# Side-chain substitutions in a minibinder against a Nudix hydrolase domain

The target is a Nudix hydrolase domain-containing protein, possibly just one domain of it. The site combines several arginines with exposed loops that offer aromatic rings, prolines and free backbone groups.

Target sequence: MQLITEIVHPELKSKQGRVFRRHAARGIVMRGEQILLLFTERYNDFSFPGGGLDAGEDIIVGLKRELEEETGAREIRVLQHYGYIEEYRPYWKPEYDLMHMTSHFYVCEVASQLEPVKMESHEIANGMRPVWINLHEAITHNEAVMQRHESSMGQSILRETYMLRKVASELLIPISL

Starting binder, 71 residues: QDFKKLSIEEQVEVLKKMKEKNPEVLAKEGVTSLTMNAMIQFVAKGDPDDEDEIEEFYTFVENLMQKIEQQ

Predicted starting complex, target first:
């Protein structure tokens, strides 16, 4: 298990106190230069499919559940644990002082055809949809959102864009000189 | 009435006014200035990973609004 990076959100004053801990699993699903991502209209960003684990849920079971629900992916084969990102940020529940999120990334293969998604009401309201997109285009899009400081910009865009860049440098194209 | 039906900008304004005008009620509920700032960030910045909490958050805000009105 490899730590990829640690993100301490600038709004956070201290990493001390009562910590709300979340665990998430996310899929890296590539076909050549194309990658399977979620586009969310509310945030105007691309993100890796996946999400928070249910209490007591096996991480691979949770990953496959989220991928099936959000993208319609089927025949999901988890190839390797790519790494994880640690995040620390303020949290809104008054019984906690901060949130600590661990996001695990897995390289996966899926069936050639996606099935219809089973999105929750808030996902539909936010305009979330799965897309196959060129990895460099997704990076450029998210970087432009961050550069413009869009008011709708989500808190996760920094983590997701960091990971997209790392995937591009390590998994997409080997250097050939 | 319905906090969740407000725009993001309106929700932020409601929370800012709540923080400014009701420090004693908020303190009784354990809601500090830091908690209010985190609530404002939760609305203003959003995060796909937090969306499973959004209904719980709305309920929490609406309960605070109700307690303020009962003052």
């Amino acid at each position: 298990m490899q730590l990829i990076t640690e993100i301490v959100h600038p709004e956070l004053k201290s990493k001390q106190g009562r910590v709300f801990r979340r665990h998430a699993a996310r899929g890296i699903v590539m076909r050549g230069e194309q990658i399977l991502l979620l586009f969310t209209e509310r945030y105007n960003d691309f993100s890796f499919p996946g999400g928070g684990l249910d209490a007591g849920e096996d991480i691979i079971v949770g990953l496959k559940r989220e991928l099936e629900e959000e993208t319609g992916a089927r025949e999901i084969r988890v190839l390797q644990h790519y790494g994880y990102i640690e995040e620390y940020r303020p949290y809104w529940k008054p019984e906690y002082d901060l949130m600590h999120m661990t996001s695990h990334f897995y390289v996966c293969e899926v069936a050639s055809q996606l099935e219809p998604v089973k999105m929750e009401s808030h996902e539909i309201a936010n305009g979330m949809r799965p897309v196959w997109i060129n990895l460099h285009e997704a990076i450029t899009h998210n970087e432009a959102v961050m550069q413009r400081h869009e008011s709708s910009m989500g808190q996760s865009i920094l983590r997701e864009t960091y990971m997209l860049r790392k995937v591009a440098s390590e998994l997409l194209i080997p250097i050939s000189l | 009435q319905d906090f969740k039906k407000l725009s993001i900008e309106e929700q932020v304004e409601v929370l800012k006014k709540m923080k400014e005008k009701n420090p004693e009620v908020l303190a009784k509920e354990g809601v500090t200035s830091l908690t209010m700032n985190a609530m404002i960030q939760f609305v203003a910045k959003g995060d796909p990973d937090d969306e499973d909490e959004i209904e719980e958050f709305y309920t929490f805000v609406e309960n605070l609004m109700q307690k303020i009105e009962q003052q």

All structures and outcomes here are computed predictions, and none has been checked by experiment.

At the start, the binder's third and fourth helices lie against the target loop running from Pro90 to Pro94, with Met39, Phe42, Phe57 and Phe60 gathered around target Trp92. The acidic loop between these helices faces target Arg22, Arg26, Arg89 and Arg159. Each variant is built on, and compared with, the best design so far, which we call the baseline.

## Alanine at 50, lysine at 51

Introduced into the binder, alanine in place of Asp50 and lysine in place of Glu51 give a predicted affinity that is about the same. Position 50 gives up salt bridges to target Arg22 and Arg89. Position 51 trades hydrogen bonds to target Tyr43 and Asn126 for salt bridges to target Asp54 and Glu66, though near the like charge of Arg65. Gains and losses may cancel, and the baseline stays.

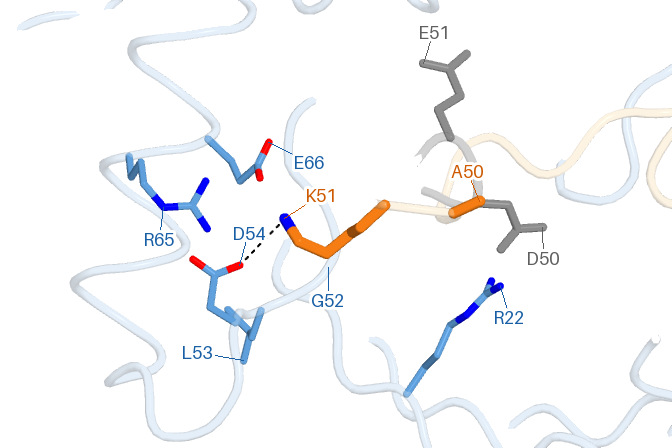
Binder Ala50 and Lys51 in orange, with the old side chains overlaid in gray and target residues including Arg22, Asp54, Arg65 and Glu66 in blue. Throughout, dashed lines are the polar contacts of just the one model drawn; only those that persist from model to model count as bonds in the text.

## Tryptophan at 53, proline at 60

Introducing tryptophan in place of Glu53 and proline in place of Phe60 is expected to leave binding roughly intact. Glu53 had a salt bridge to target Arg22 and hydrogen bonds to target Tyr91 and Trp92, whereas tryptophan finds no lasting partner. Pro60 keeps target Pro94 but loses Trp92. The binder also shifts, so this says little about tolerance in the original pose. Neither substitution is kept.

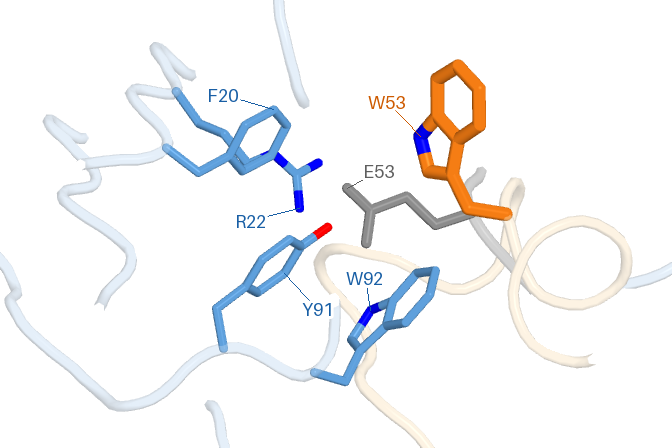
Tryptophan in place of binder Glu53, with target Phe20, Arg22, Tyr91 and Trp92.

## Aspartate at 53, histidine at 57

What is modeled here is aspartate in place of Glu53 with histidine in place of Phe57, and it appears to impair binding. The shorter acid still reaches target Arg22 and Tyr91 but loses the hydrogen bond to Trp92, against which His57 now sets a smaller, more polar ring. Either change could loosen the hold on that tryptophan, and both are dropped.

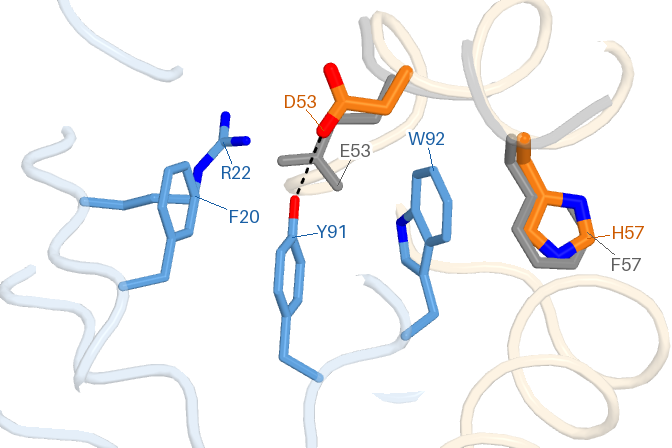
Binder Asp53 and His57, with target Arg22, Tyr91 and Trp92.

## Asparagine at 35, histidine at 45

Asparagine in place of Thr35 with histidine in place of Lys45 is worth a look, because it improves predicted binding. Thr35 simply rested on target Pro94, and asparagine adds a hydrogen bond to the backbone of target Tyr91. Where Lys45 leaned on target Gln155, His45 hydrogen-bonds to the backbone of target Ser151 and Met153, and its main chain pairs with that of Gln155. Both plausibly help by satisfying exposed backbone groups, though we cannot separate them. This becomes the baseline.

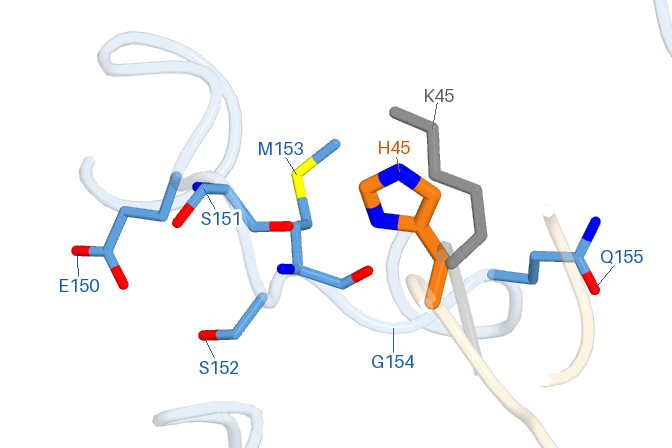
Histidine in place of binder Lys45, with target Glu150 through Gln155.

## Leucine at 44, serine at 50

Leucine in place of Ala44 and serine in place of Asp50 give a computed affinity that is essentially conserved. Position 44 only grazes target Arg42, Ser151 and Ser152 with either side chain, and position 50 is marginal both before and after. There seems little to gain or lose, and the baseline stands.

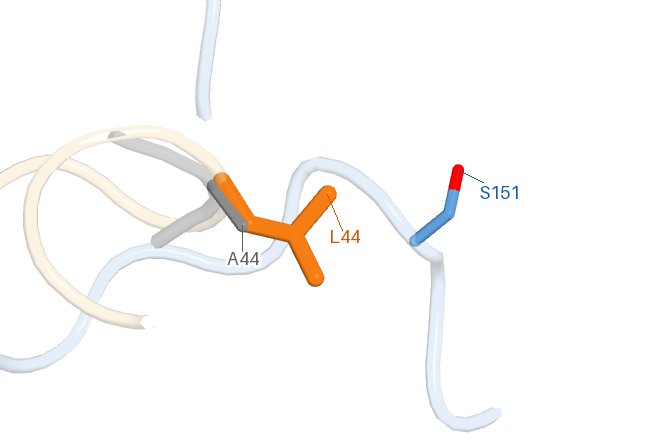
Leucine in place of binder Ala44, with target Ser151.

## Tyrosines at 49 and 56, isoleucine at 53, leucine at 60

Introducing tyrosine in place of Asp49, isoleucine in place of Glu53, tyrosine in place of Glu56 and leucine in place of Phe60 is predicted to lower binding. All four new side chains find surface to lie against, and Tyr49 hydrogen-bonds to target Arg89. However, two salt bridges to target Arg22 and one to Lys93 disappear, along with the hydrogen bonds of binder Glu53. Packing is probably a poor substitute for charge pairing on this basic surface. The variant is set aside.

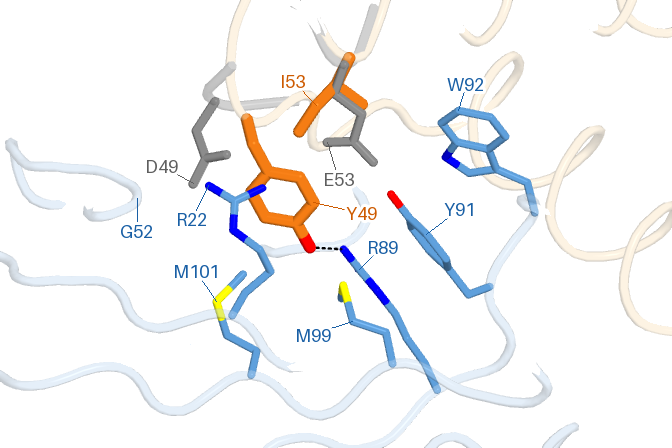
Binder Tyr49 and Ile53, with target residues including Arg22, Arg89, Trp92, Met99 and Met101.

## Isoleucine at 34, methionine at 60

Modeled in this case are isoleucine in place of Leu34 and methionine in place of Phe60, which appear to leave binding largely unaffected. Ile34 draws back from target Pro90, while methionine covers target Trp92 and Pro94 as phenylalanine did. That patch seems not to require an aromatic partner. The baseline is unchanged.

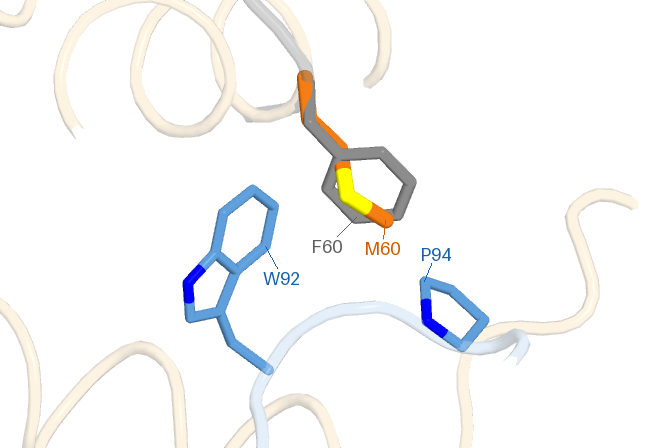
Methionine in place of binder Phe60, with target Trp92 and Pro94.

## Valine at 38, glycine at 47, glutamate at 49, leucine at 54

Valine in place of Ala38, glycine in place of Asp47, glutamate in place of Asp49 and leucine in place of Ile54 deserve a look, because together they improve modeled binding. The contacts do not explain it. Val38 meets the same target residues as before, Pro90 to Trp92, and Leu54 stays on target His122. Gly47 forfeits salt bridges to target Arg89 and Arg159, and Glu49 only brushes target Arg22, with which aspartate had paired. Valine may fill its space better, or glycine may relax the loop. All four are carried forward.

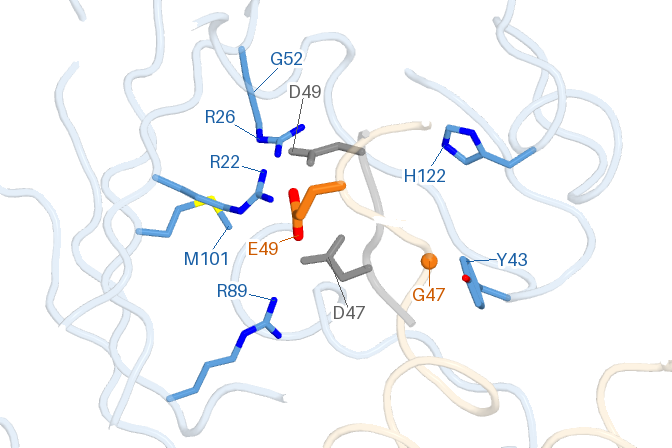
Binder Gly47 and Glu49, with target residues including Arg22, Arg26, Tyr43 and Arg89.

## Valines at 35 and 60, glutamine at 51, tryptophan at 57

Placed in the binder, valine in place of Asn35, glutamine in place of Glu51, tryptophan in place of Phe57 and valine in place of Phe60 give a predicted affinity that is severely compromised. Neither valine holds the target's Tyr91 to Pro94 stretch as its predecessor did. Gln51 touches target His122 without the former hydrogen bond, Trp57 remains on target Trp92, and the binder shifts. Releasing the loop from two sides may be the trouble. None is kept.

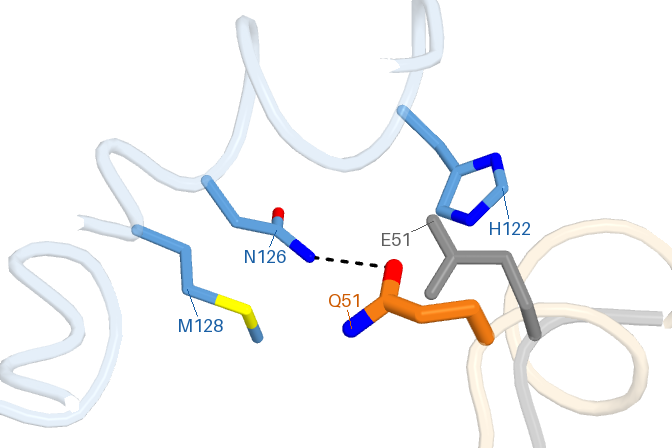
Glutamine overlaid on binder Glu51, with target His122, Asn126 and Met128.

## Glutamine at 52, glutamate at 63

Introducing glutamine in place of Asp52 and glutamate in place of Asn63 is expected to leave binding much as it was. Neither position engages the target consistently, before or after, and the baseline stays.

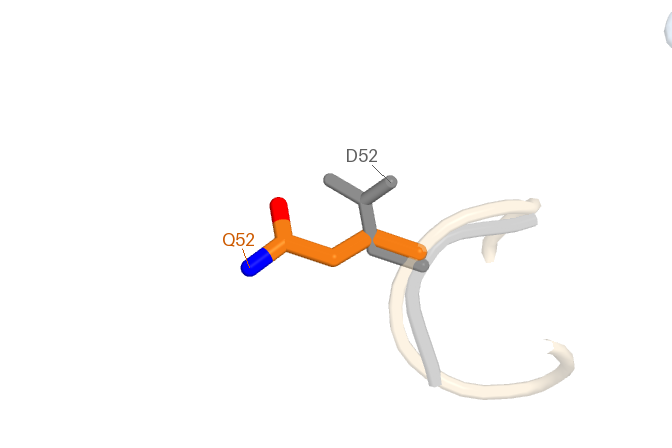
Glutamine in place of binder Asp52, with no target residue near enough to draw.

## Serines at 34 and 50, lysine at 45, alanine at 48

Here the model carries serine in place of Leu34, lysine in place of His45, alanine in place of Pro48 and serine in place of Asp50, and binding appears little affected. The serines give up contact with target Pro90 and a salt bridge that Asp50 makes to target Arg22 in this baseline. Lys45 loses histidine's side-chain hydrogen bonds but keeps the main-chain bond to target Gln155, and binder Asn35 loses its bond to target Tyr91. Small gains, such as binder Ala44 bonding to target Arg42, may compensate. The variant is not adopted.

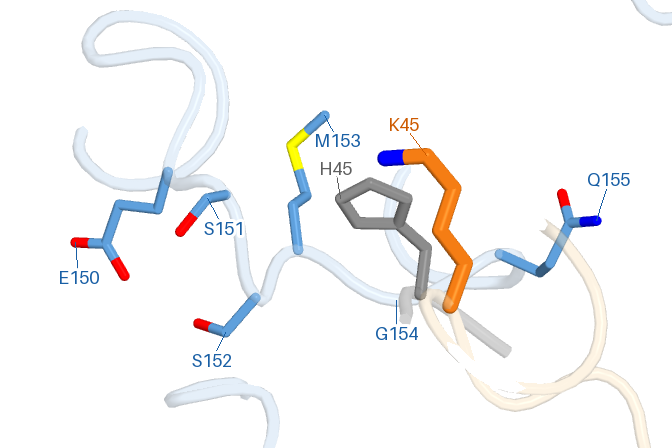
Lysine in place of binder His45, with target Glu150 through Gln155.

## Tyrosines at 35 and 38

Tyrosine in place of both Asn35 and Val38 merits a look, because it greatly impairs predicted binding. The old residues sat directly against the target's Pro90 to Pro94 loop, where two large rings probably do not fit. The binder can no longer be placed reliably, so there are no new contacts to interpret. We keep the baseline.

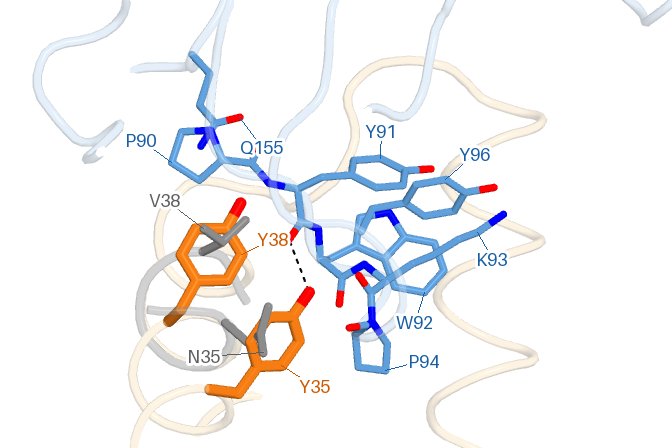
Binder Tyr35 and Tyr38, with target Pro90 through Pro94, Tyr96 and Gln155.

## Isoleucine at 48, glutamine at 57

Introduced together, isoleucine in place of Pro48 and glutamine in place of Phe57 give a computed affinity that is improved. The direct changes are modest: Ile48 just reaches target Trp92 and His122, where proline had no stable contact, and Gln57 stays against Trp92. Elsewhere, binder Phe42 gains packing against target Arg89, and binder Glu51 against target Glu120 and His122. Removing proline may let the loop settle, but neither substitution is tested alone. Both enter the baseline.

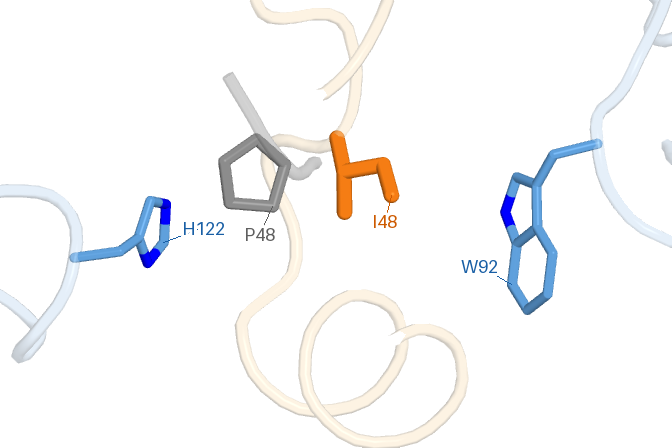
Isoleucine in place of binder Pro48, with target Trp92 and His122.

## Proline at 34, isoleucines at 38 and 53, lysine at 56

Introducing proline in place of Leu34, isoleucine in place of both Val38 and Glu53, and lysine in place of Glu56 is predicted to lower binding sharply. Pro34 leaves target Pro90, while Ile38 keeps valine's partners. Ile53 offers only packing where glutamate bonded to target Arg22, Tyr91 and Trp92, and Lys56 cannot pair with target Lys93. The lost acids are likely contributors, though proline in a helix or extra bulk at 38 could also matter. All are discarded.

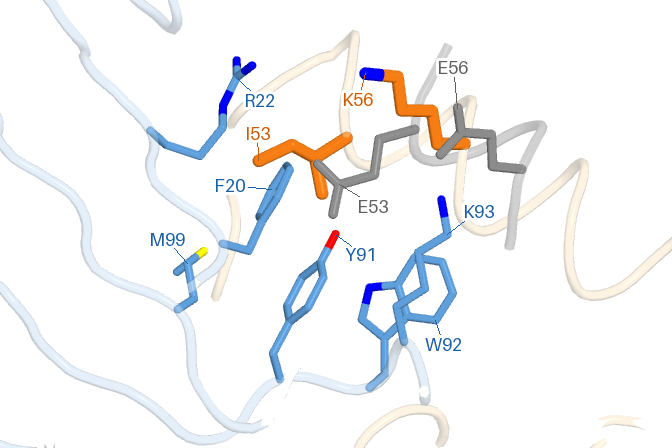
Binder Ile53 and Lys56, with target residues including Arg22, Tyr91, Trp92 and Lys93.

## Lysine at 49, aspartate at 54

What is modeled now is lysine in place of Glu49 with aspartate in place of Leu54, and it appears to impair binding severely. In the current baseline, Glu49 forms salt bridges with target Arg26 and Arg159. Lysine loses both and brings a positive charge beside Arg26, while Asp54 nearly lets go of target His122. Repulsion and lost packing could each contribute, and the baseline holds.

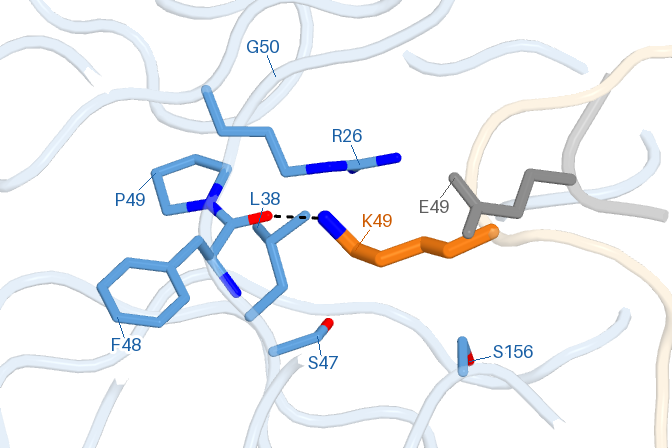
Lysine overlaid on binder Glu49, with target residues including Arg26 and Ser156.

## Isoleucine at 38, methionine at 45

Isoleucine in place of Val38 with methionine in place of His45 is worth examining, because it strongly impairs predicted binding. Met45 keeps the main-chain bond to target Gln155 but loses the hydrogen bond to target Met153. Ile38 touches the same residues as valine, yet binder Leu34 loses target Pro90 and binder Asn35 loses target Tyr91 and Trp92. The added methyl group may nudge the helix off the loop. Neither is retained.

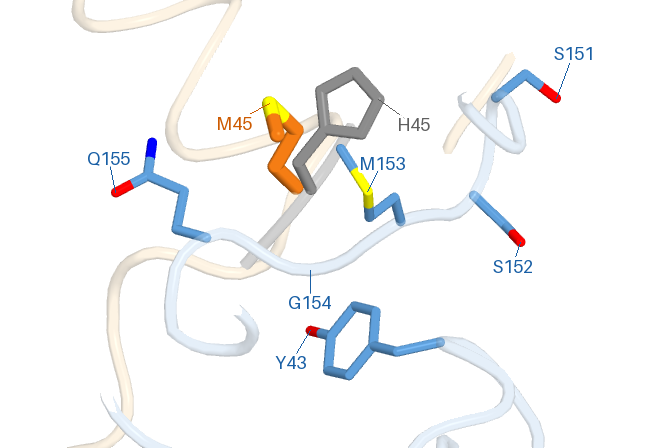
Methionine in place of binder His45, with target Tyr43 and Ser151 through Gln155.

## Isoleucine at 45, threonine at 51

Isoleucine in place of His45 and threonine in place of Glu51 give an expected affinity that is badly compromised. Ile45 loses the bonds to both target Met153 and Gln155. Thr51 no longer reaches target His122 and only skims Glu120. These branched side chains appear to release two separate parts of the site, and the baseline stays.

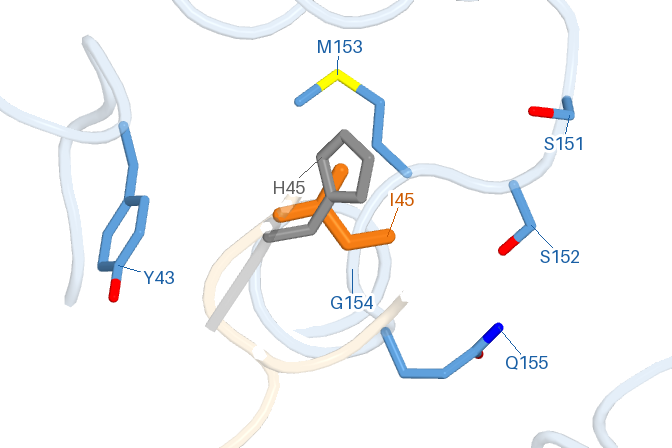
Isoleucine in place of binder His45, with target Tyr43 and Ser151 through Gln155.

## The resulting design and what the target asks for

The best design is the baseline formed when Ile48 and Gln57 join Asn35, Val38, His45, Gly47, Glu49 and Leu54. It is predicted to bind far better than the start, with a confidently modeled interface.

Final sequence: QDFKKLSIEEQVEVLKKMKEKNPEVLAKEGVTSLNMNVMIQFVAHGGIEDEDELEEQYTFVENLMQKIEQQ

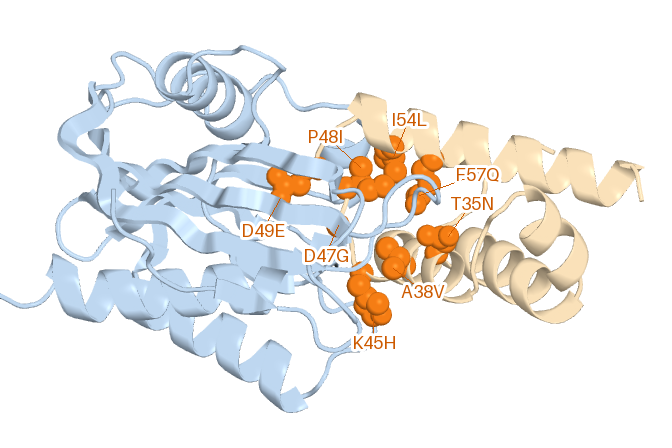
The final complex, with the target in pale blue, the binder in pale orange and side chains that differ from the start as orange spheres.

The predictions favor a close fit around the target's Pro90 to Pro94 loop. On the binder, that means a small hydrogen-bonding residue such as asparagine at 35, a compact one such as valine at 38, and hydrophobic side chains at 39, 42 and 60 around target Trp92, where glutamine also serves at 57. They favor acids at binder position 49 for target Arg26 and Arg159, at 53 for target Arg22, Tyr91 and Trp92, and at 56 for target Lys93. Binder His45 suits the target backbone around Met153 and Gln155, with lysine tolerated, while binder Glu51 and Leu54 hold target His122.

The predictions argue against isoleucine or tyrosine at binder position 38, methionine or isoleucine at 45, a positive charge at 49 or 56, and stripping several of the paired acids at 49, 53 and 56. Binder positions 44, 50, 52 and 63 seem permissive for the residues tried. Since every variant combines substitutions, each of these preferences remains an inference.